The chemical problem at this site on the endoribonuclease YbeY, from a Chloroflexota bacterium, is that greasy and charged groups lie side by side. A helix exposes leucines next to glutamates, and the neighbouring strands mix hydrophobic side chains with amides and an aspartate. A binder has to cover the nonpolar patches without leaving the polar groups short of partners.

Target sequence: MKKNINVVIQNTVQSPLKKVEIFELLNKLMTHLKIDGISINIIFTSDEELKLLNLNYRNKDQVTDILTFPVANNNFINQDVKSDDVIAGDIYIAVNHSFVRSKDKKISHELELKHLIVHGVLHLLNYSHDNDDDQLLIIEETILGINIHN

Starting minibinder, 63 residues: MLTLEEQLEIAKKRFDQAKEALLAIQNSPDADTKEGKEAMQALAAEMIALRRKIIRLESKINQ

Modelled complex:
Amino acid sequence: MKKNINVVIQNTVQSPLKKVEIFELLNKLMTHLKIDGISINIIFTSDEELKLLNLNYRNKDQVTDILTFPVANNNFINQDVKSDDVIAGDIYIAVNHSFVRSKDKKISHELELKHLIVHGVLHLLNYSHDNDDDQLLIIEETILGINIHN
Amino acid sequence: MLTLEEQLEIAKKRFDQAKEALLAIQNSPDADTKEGKEAMQALAAEMIALRRKIIRLESKINQ
């Protein structure tokens, strides 16, 4: 079976996003990026667990509701790898904190979680080719749309 | 030789043990020492690696 992305989802805290919504989002993203054959893990977790893991967070520009952990054996995600089972890394999302952020932004909790997922995937990919900072924002807006009023 | 299910059970137990050890240091005077901070960082890294292993094992068992 051929996939643009392999995603494993673990709910240690229940997320309002269904698995199918996440797969559709990430297949849209991977198609846009013209990337195939990567795997990621998404862990929806508590604020407590995220804070606990944050002790391992150094030299990373992460929001408090998300942490990303690249695969430890890879120096850079932008390496030219042809394996279909290349794992990019793990994305941990604090479900309850993201709800607080969605209310501050005046968007649905589901949309905020989609934004965090896309952001985390792009962070794991680290613009392995000639990406710049503006391109990351454009990709997020293209995949998710712009909520001008929130 | 361990089955995939036995490997999964061991990984889950080790994950819980690493988390308990991390919390014990965090709640002790050692949390503020260099040695304590280094131990907590190593345990957090172990938790991340063990969760990744658990996910891989569960995928293999359920395929």

All structures here are computed, and every shift in binding is a prediction, not a measurement. In the starting model, K19, L22 and L23 on the binder's first helix gathered around the target's L52. On the second helix, M47 and I48 covered the target's L53, while R51, R52 and I55 reached over the strands.

L22→R gave a far poorer predicted binder than the starting design. The leucine had rested against the target's L52, and with arginine there the complex could no longer be modelled with confidence. A likely reason is that a charged group fits badly where two hydrophobic side chains had been shielding each other from water.

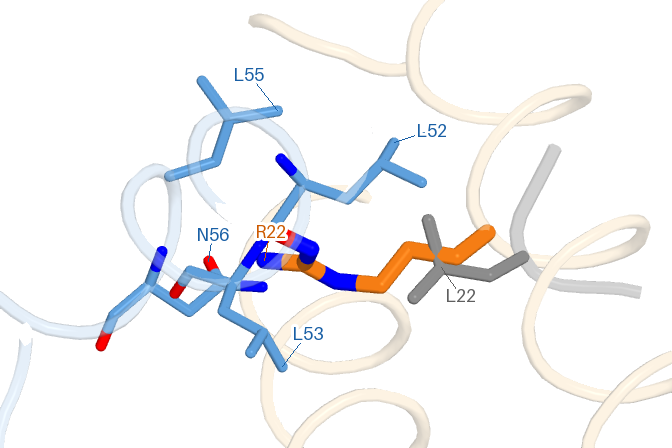
L22→R near the target's L52, L53, L55 and N56, with the old side chain in gray, the new one in orange and target residues in blue. Throughout, dashed lines are the polar contacts of just the one model drawn; a bond that most other predictions lack is treated as absent in the text.

The predicted effect of M40→Y was strongly negative. This methionine on the second helix had no consistent contact with the target, yet the tyrosine mutant had no reliable docking position. Lost contacts do not explain that, though a rigid ring may have been hard to accommodate in place of a flexible chain.

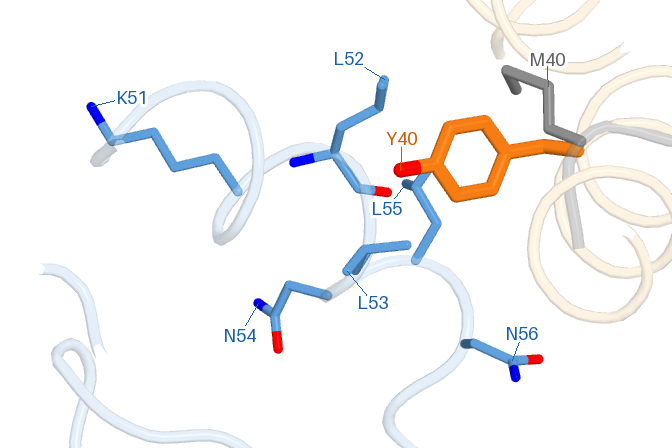
M40→Y, laid onto the earlier design's pose, beside the target's stretch from K51 to N56.

A mutant combining A45→L and R52→W underperformed badly in silico. A45 had not engaged the target, but the binder's R52 had formed a salt bridge with D90, hydrogen-bonded to the backbone of F69 and lain against I87. Tryptophan cannot supply that charge, which may be why no dependable pose emerged, although the added bulk at position 45 could also have contributed.

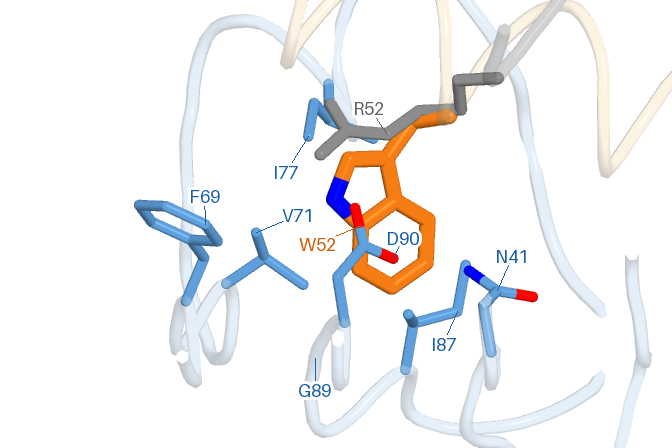
R52→W with the target's F69, V71, I87 and D90.

I48→H made a poorer predicted binder. The isoleucine had bridged the target's L53 and F69. Histidine kept F69, reached Y92 and hydrogen-bonded to D90, and the first helix picked up contacts with the target's E48, E49 and L55. However, position 48 no longer touched L53, and the binder's R52 lost its hydrogen bond to the F69 backbone. The new contacts apparently did not make up for putting a polar ring in a hydrophobic spot and disturbing the arginine nearby.

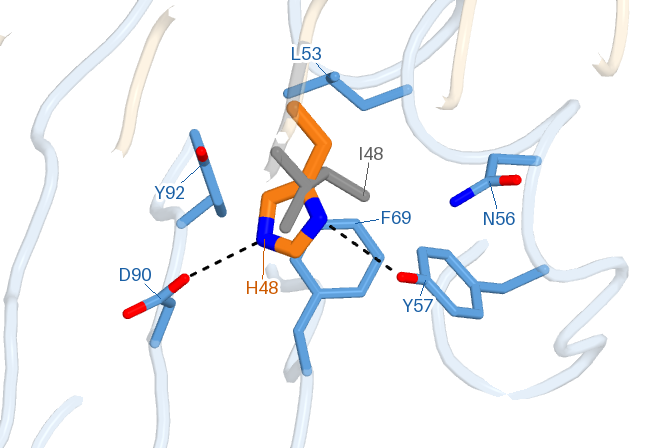
I48→H among the target's L53, F69, D90 and Y92.

With F15→Q, predicted binding was essentially unchanged. The phenylalanine, on the first helix, had only grazed the target's E49, and glutamine made no lasting contact at all. Little seems to have been lost or gained, and the starting sequence remained the best design so far.

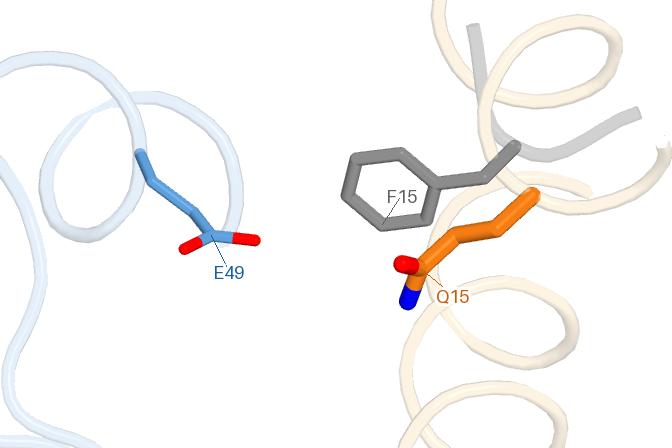
F15→Q next to the target's E49.

The pair Q26→R and I55→V also performed about the same in silico, and neither edit was kept. The binder's Q26 had brushed the target's L52 and L55, whereas arginine settled against L52. At binder position 55, isoleucine had covered V8, N41 and I43 on the strands, and valine kept the first two while trading I43 for Q10. A smaller branched hydrophobe thus looked tolerable, though the two edits could have offset each other.

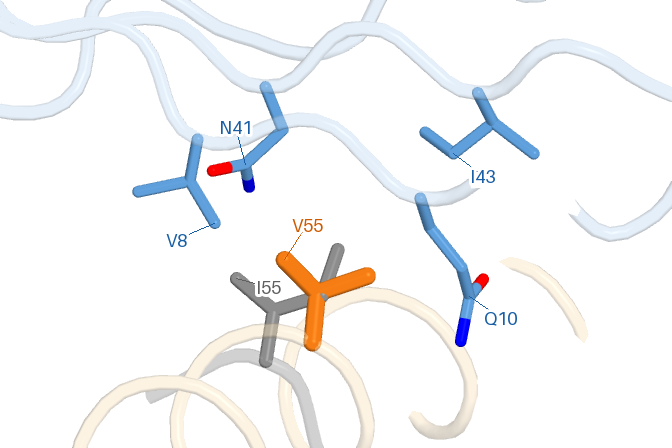
I55→V over the target's V8, Q10, N41 and I43.

R51→Y had a large negative predicted effect. The arginine had done several jobs from the second helix, hydrogen-bonding to the target's Q10, pairing with E49 and lying along I43 and Y92. The tyrosine mutant could not be placed with any certainty. Its ring offers nonpolar surface, but presumably could not match the reach and hydrogen-bonding geometry of arginine.

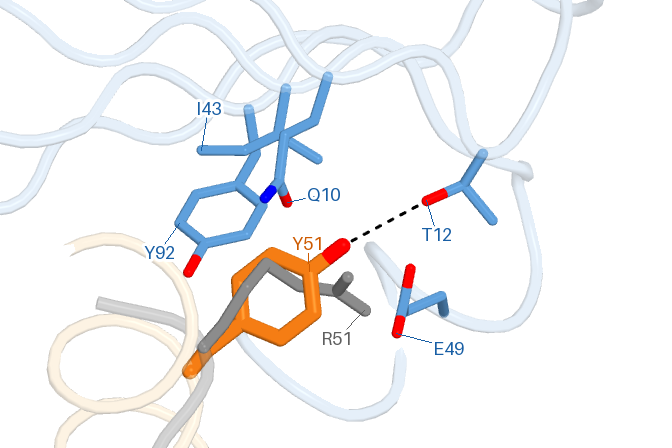
R51→Y with the target's Q10, I43, E49 and Y92.

At the same position, R51→D was a much poorer predicted binder too, with no trustworthy pose. Aspartate is too short to cover the target's I43 in the same way and cannot donate a hydrogen bond to Q10. It also brings a negative charge toward E49, although the neutral tyrosine suggests that repulsion was not needed for a large drop.

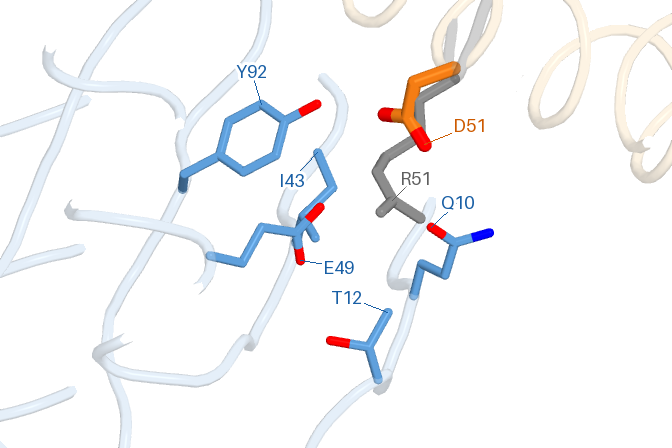
R51→D, laid onto the earlier design's pose, with the target's Q10, I43, E49 and Y92.

Together, K19→V and R52→D underperformed by a wide margin in silico. The lysine had leaned on the target's L52, and the arginine had been paired with D90. The mutant's placement was too uncertain to read new contacts from. An aspartate facing another aspartate is an obvious suspect, but the shorter side chain at position 19 may have shared the blame.

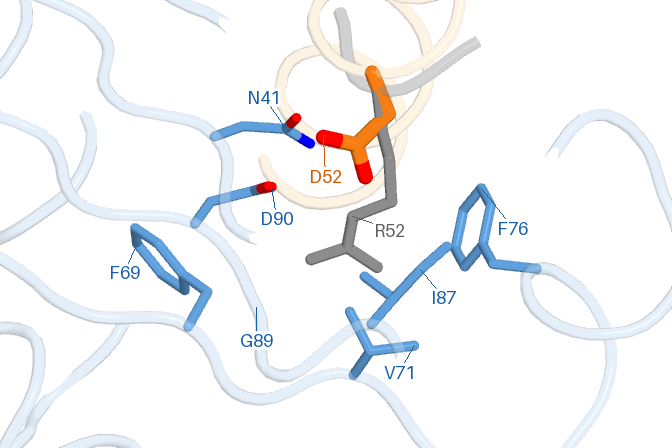
R52→D near the target's F69, I87 and D90.

R52→V on its own produced a far poorer predicted binder, again without a credible complex. This isolated the binder's R52 as important. Valine can offer neither a salt bridge to the target's D90 nor a side-chain hydrogen bond to the F69 backbone, so hydrophobic character alone appears inadequate here.

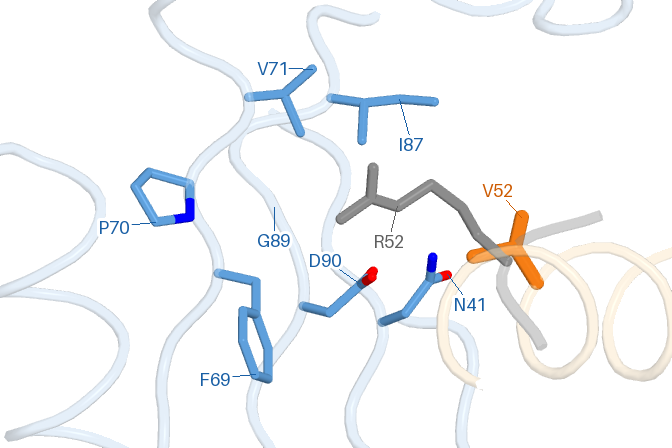
R52→V facing the target's F69, V71, I87 and D90.

For R51→S, the predicted effect was sharply negative and the binder's position was left unresolved. Serine is polar, but probably too short to span the target's Q10, I43 and E49. With an aromatic, an acidic and a small polar replacement all faring alike, the simplest inference was that this position needed arginine's combination of length, charge and hydrogen-bond donors.

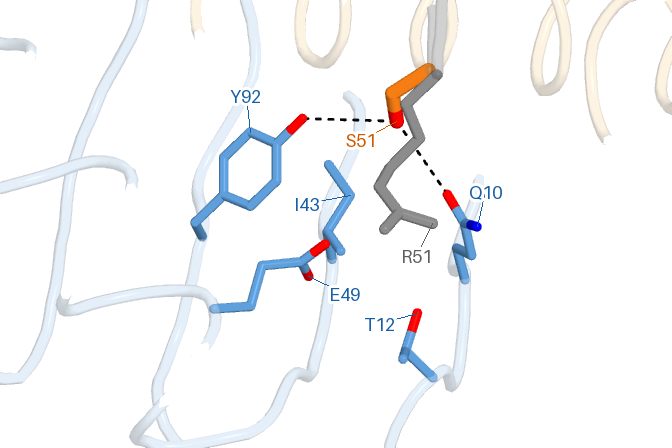
R51→S with the target's Q10, T12, I43, E49 and Y92.

The double mutant Q26→N and R56→N outperformed the starting design in silico. Where glutamine had only skimmed the target's L52 and L55, the shorter asparagine hydrogen-bonded to the target's R58, with backbone involvement as well. Binder position 56 had no regular contact before or after. Elsewhere, the binder's D32 formed a salt bridge with that same R58 and its Q41 met the target's L55, while its A44 left the target's N56. The polar contacts around R58 are a plausible source of the gain, but neither edit was tested alone. Both were carried forward in what was now the best design so far.

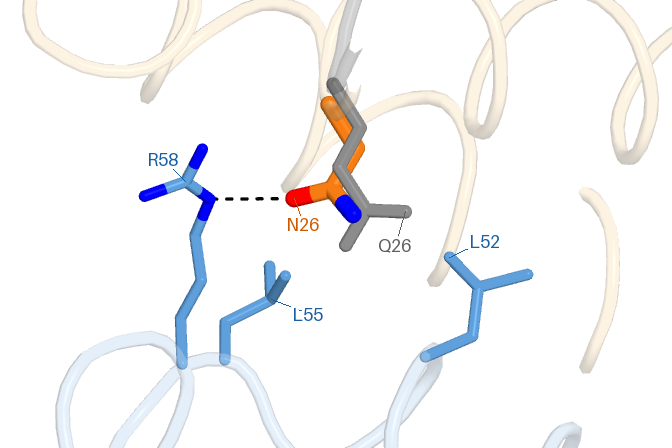
Q26→N with the target's L52, L55 and R58.

Adding A31→D and I55→R to that design gave a much poorer predicted binder. A31, in a binder loop, had been in marginal contact with the target's R58, so an aspartate there might look complementary. I55 had sat on the target's V8, N41 and I43, a largely nonpolar patch where a long, charged side chain could be costly. No convincing pose was found, and the two effects could not be separated.

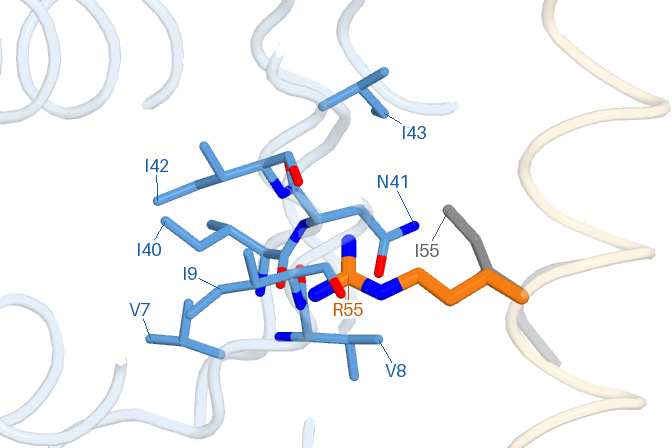
I55→R, laid onto the earlier design's pose, over the target's V8, N41 and I43.

R52→Y fell far short of the best design so far in silico. In that design the arginine still bonded to the target's D90 and the F69 backbone, while resting on V71 and I87. Tyrosine has size and a hydroxyl donor, yet the mutant had no well-defined binding mode. Every replacement at this position had removed the positive charge facing D90, which is a reasonable common explanation.

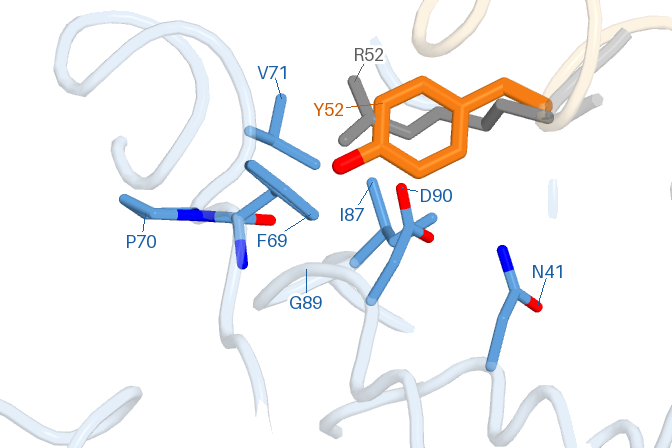
R52→Y near the target's F69, V71, I87 and D90.

The predicted effect of L23→R was positive, and the edit was kept. Leucine had touched only the target's L52, whereas arginine preserved that contact and added a salt bridge to the target's E48. The binder's M40 also reached the target's R58, its R52 drew against D90 and its E58 hydrogen-bonded to Q10, while R51 lost close contact with Q10 and Y92. Arginine probably suited this border because its hydrocarbon stem could cover a leucine while its tip met an acid. The same substitution had fared very differently one residue earlier, where leucine likewise touched L52.

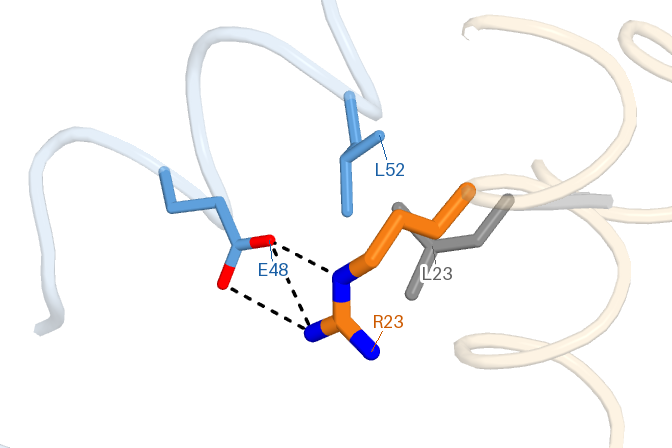
L23→R beside the target's E48 and L52.

F15→H made a better predicted binder and became the best design so far. Histidine turned the phenylalanine's glancing contact with the target's E49 into a hydrogen bond. The binder's K19 gained a salt bridge to the target's E48, and both K19 and M47 came to lie against E49. R51 gave up its salt bridge to E49, so that pairing was evidently not indispensable. Polarity alone seems an incomplete explanation, since glutamine had made no difference, albeit in the starting background. The ring may have held a donor in a more useful place.

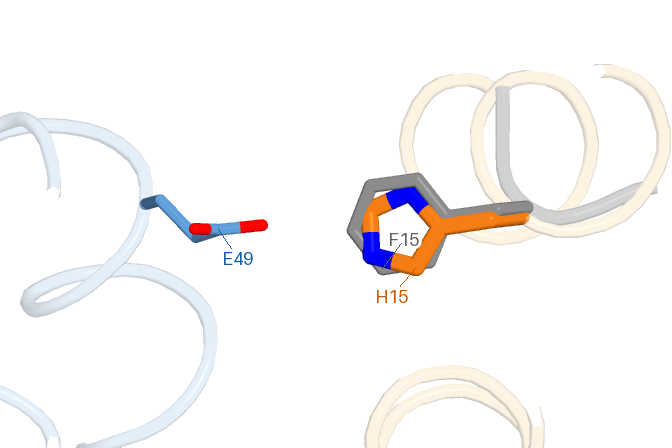
F15→H next to the target's E49.

With K19→G, the mutant underperformed severely in silico. The lysine had paired with the target's E48 while lying across E49 and L52, and glycine retained none of this. The binder shifted, its R23 came off the target's L52, and its M47 came off E49. Losing a side chain that served both the acidic and nonpolar surfaces probably explains much of the drop, and glycine may also have loosened the helix.

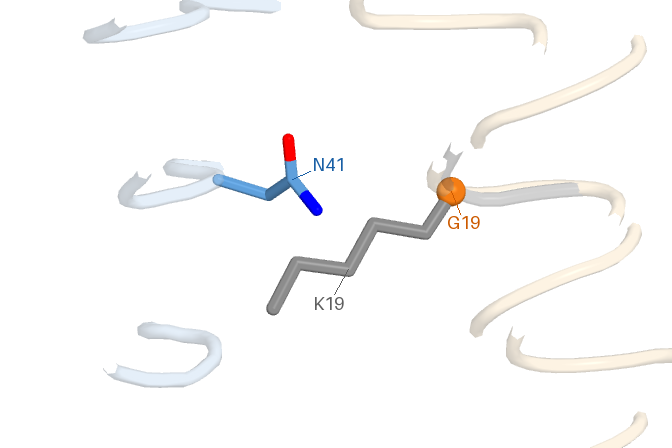
K19→G, with the old binder laid onto the new pose and the target's N41 drawn.

R23→H was a poorer predicted binder than the best design so far. Histidine still touched the target's L52 but made no salt bridge to E48, and the binder's K19 lost its own bridge to that glutamate. Shorter and mostly uncharged at neutral pH, histidine seems to have done only the nonpolar part of the job, much like the original leucine.

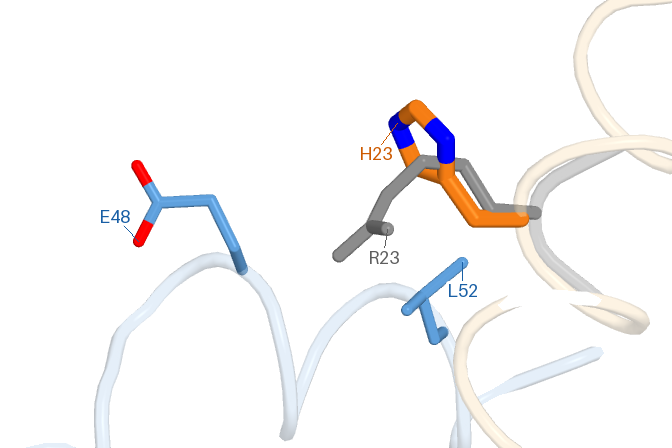
R23→H beside the target's E48 and L52.

The best design overall carried F15→H, L23→R, Q26→N and R56→N. It was a far better predicted binder than the start, with a confidently modelled interface.

Final sequence: MLTLEEQLEIAKKRHDQAKEALRAINNSPDADTKEGKEAMQALAAEMIALRRKIINLESKINQ

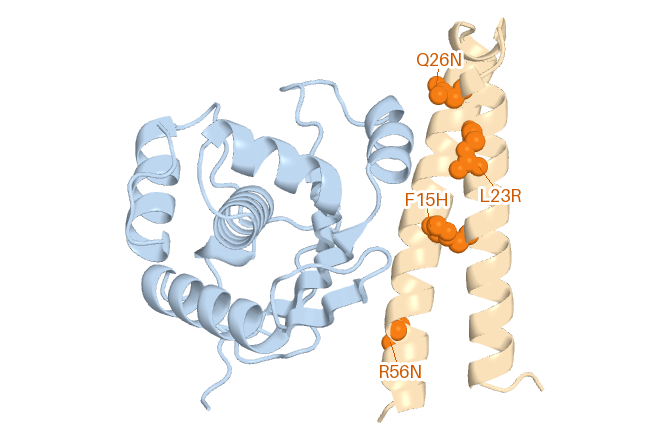
The whole final complex, with the target in pale blue, the binder in pale orange and the side chains that differ from the start as orange spheres.

Against the target's helix, the predictions favor long, positively charged side chains at binder positions 19 and 23, able to cover L52 and pair with E48. They also favor leucine at 22 and a histidine at 15 that hydrogen-bonds to E49, with M47 lying against E49 and L53. The asparagines at 26 and 56 helped as a pair, though neither was among the final model's main contacts.

Over the target's strands, the predictions favor arginine at both binder positions 51 and 52, the first for Q10 and I43, the second for D90 and the F69 backbone. Around them belong a hydrophobe at 48 against F69 and probably a branched one at 55 over V8, N41 and I43, with the binder's E58 offering a further hydrogen bond to Q10. The predictions argue against replacing either of those arginines, removing the side chain at 19, or putting arginine at 22, tyrosine at 40 or histidine at 48. Arginine at 55 is suspect too, though it was only tried alongside another edit.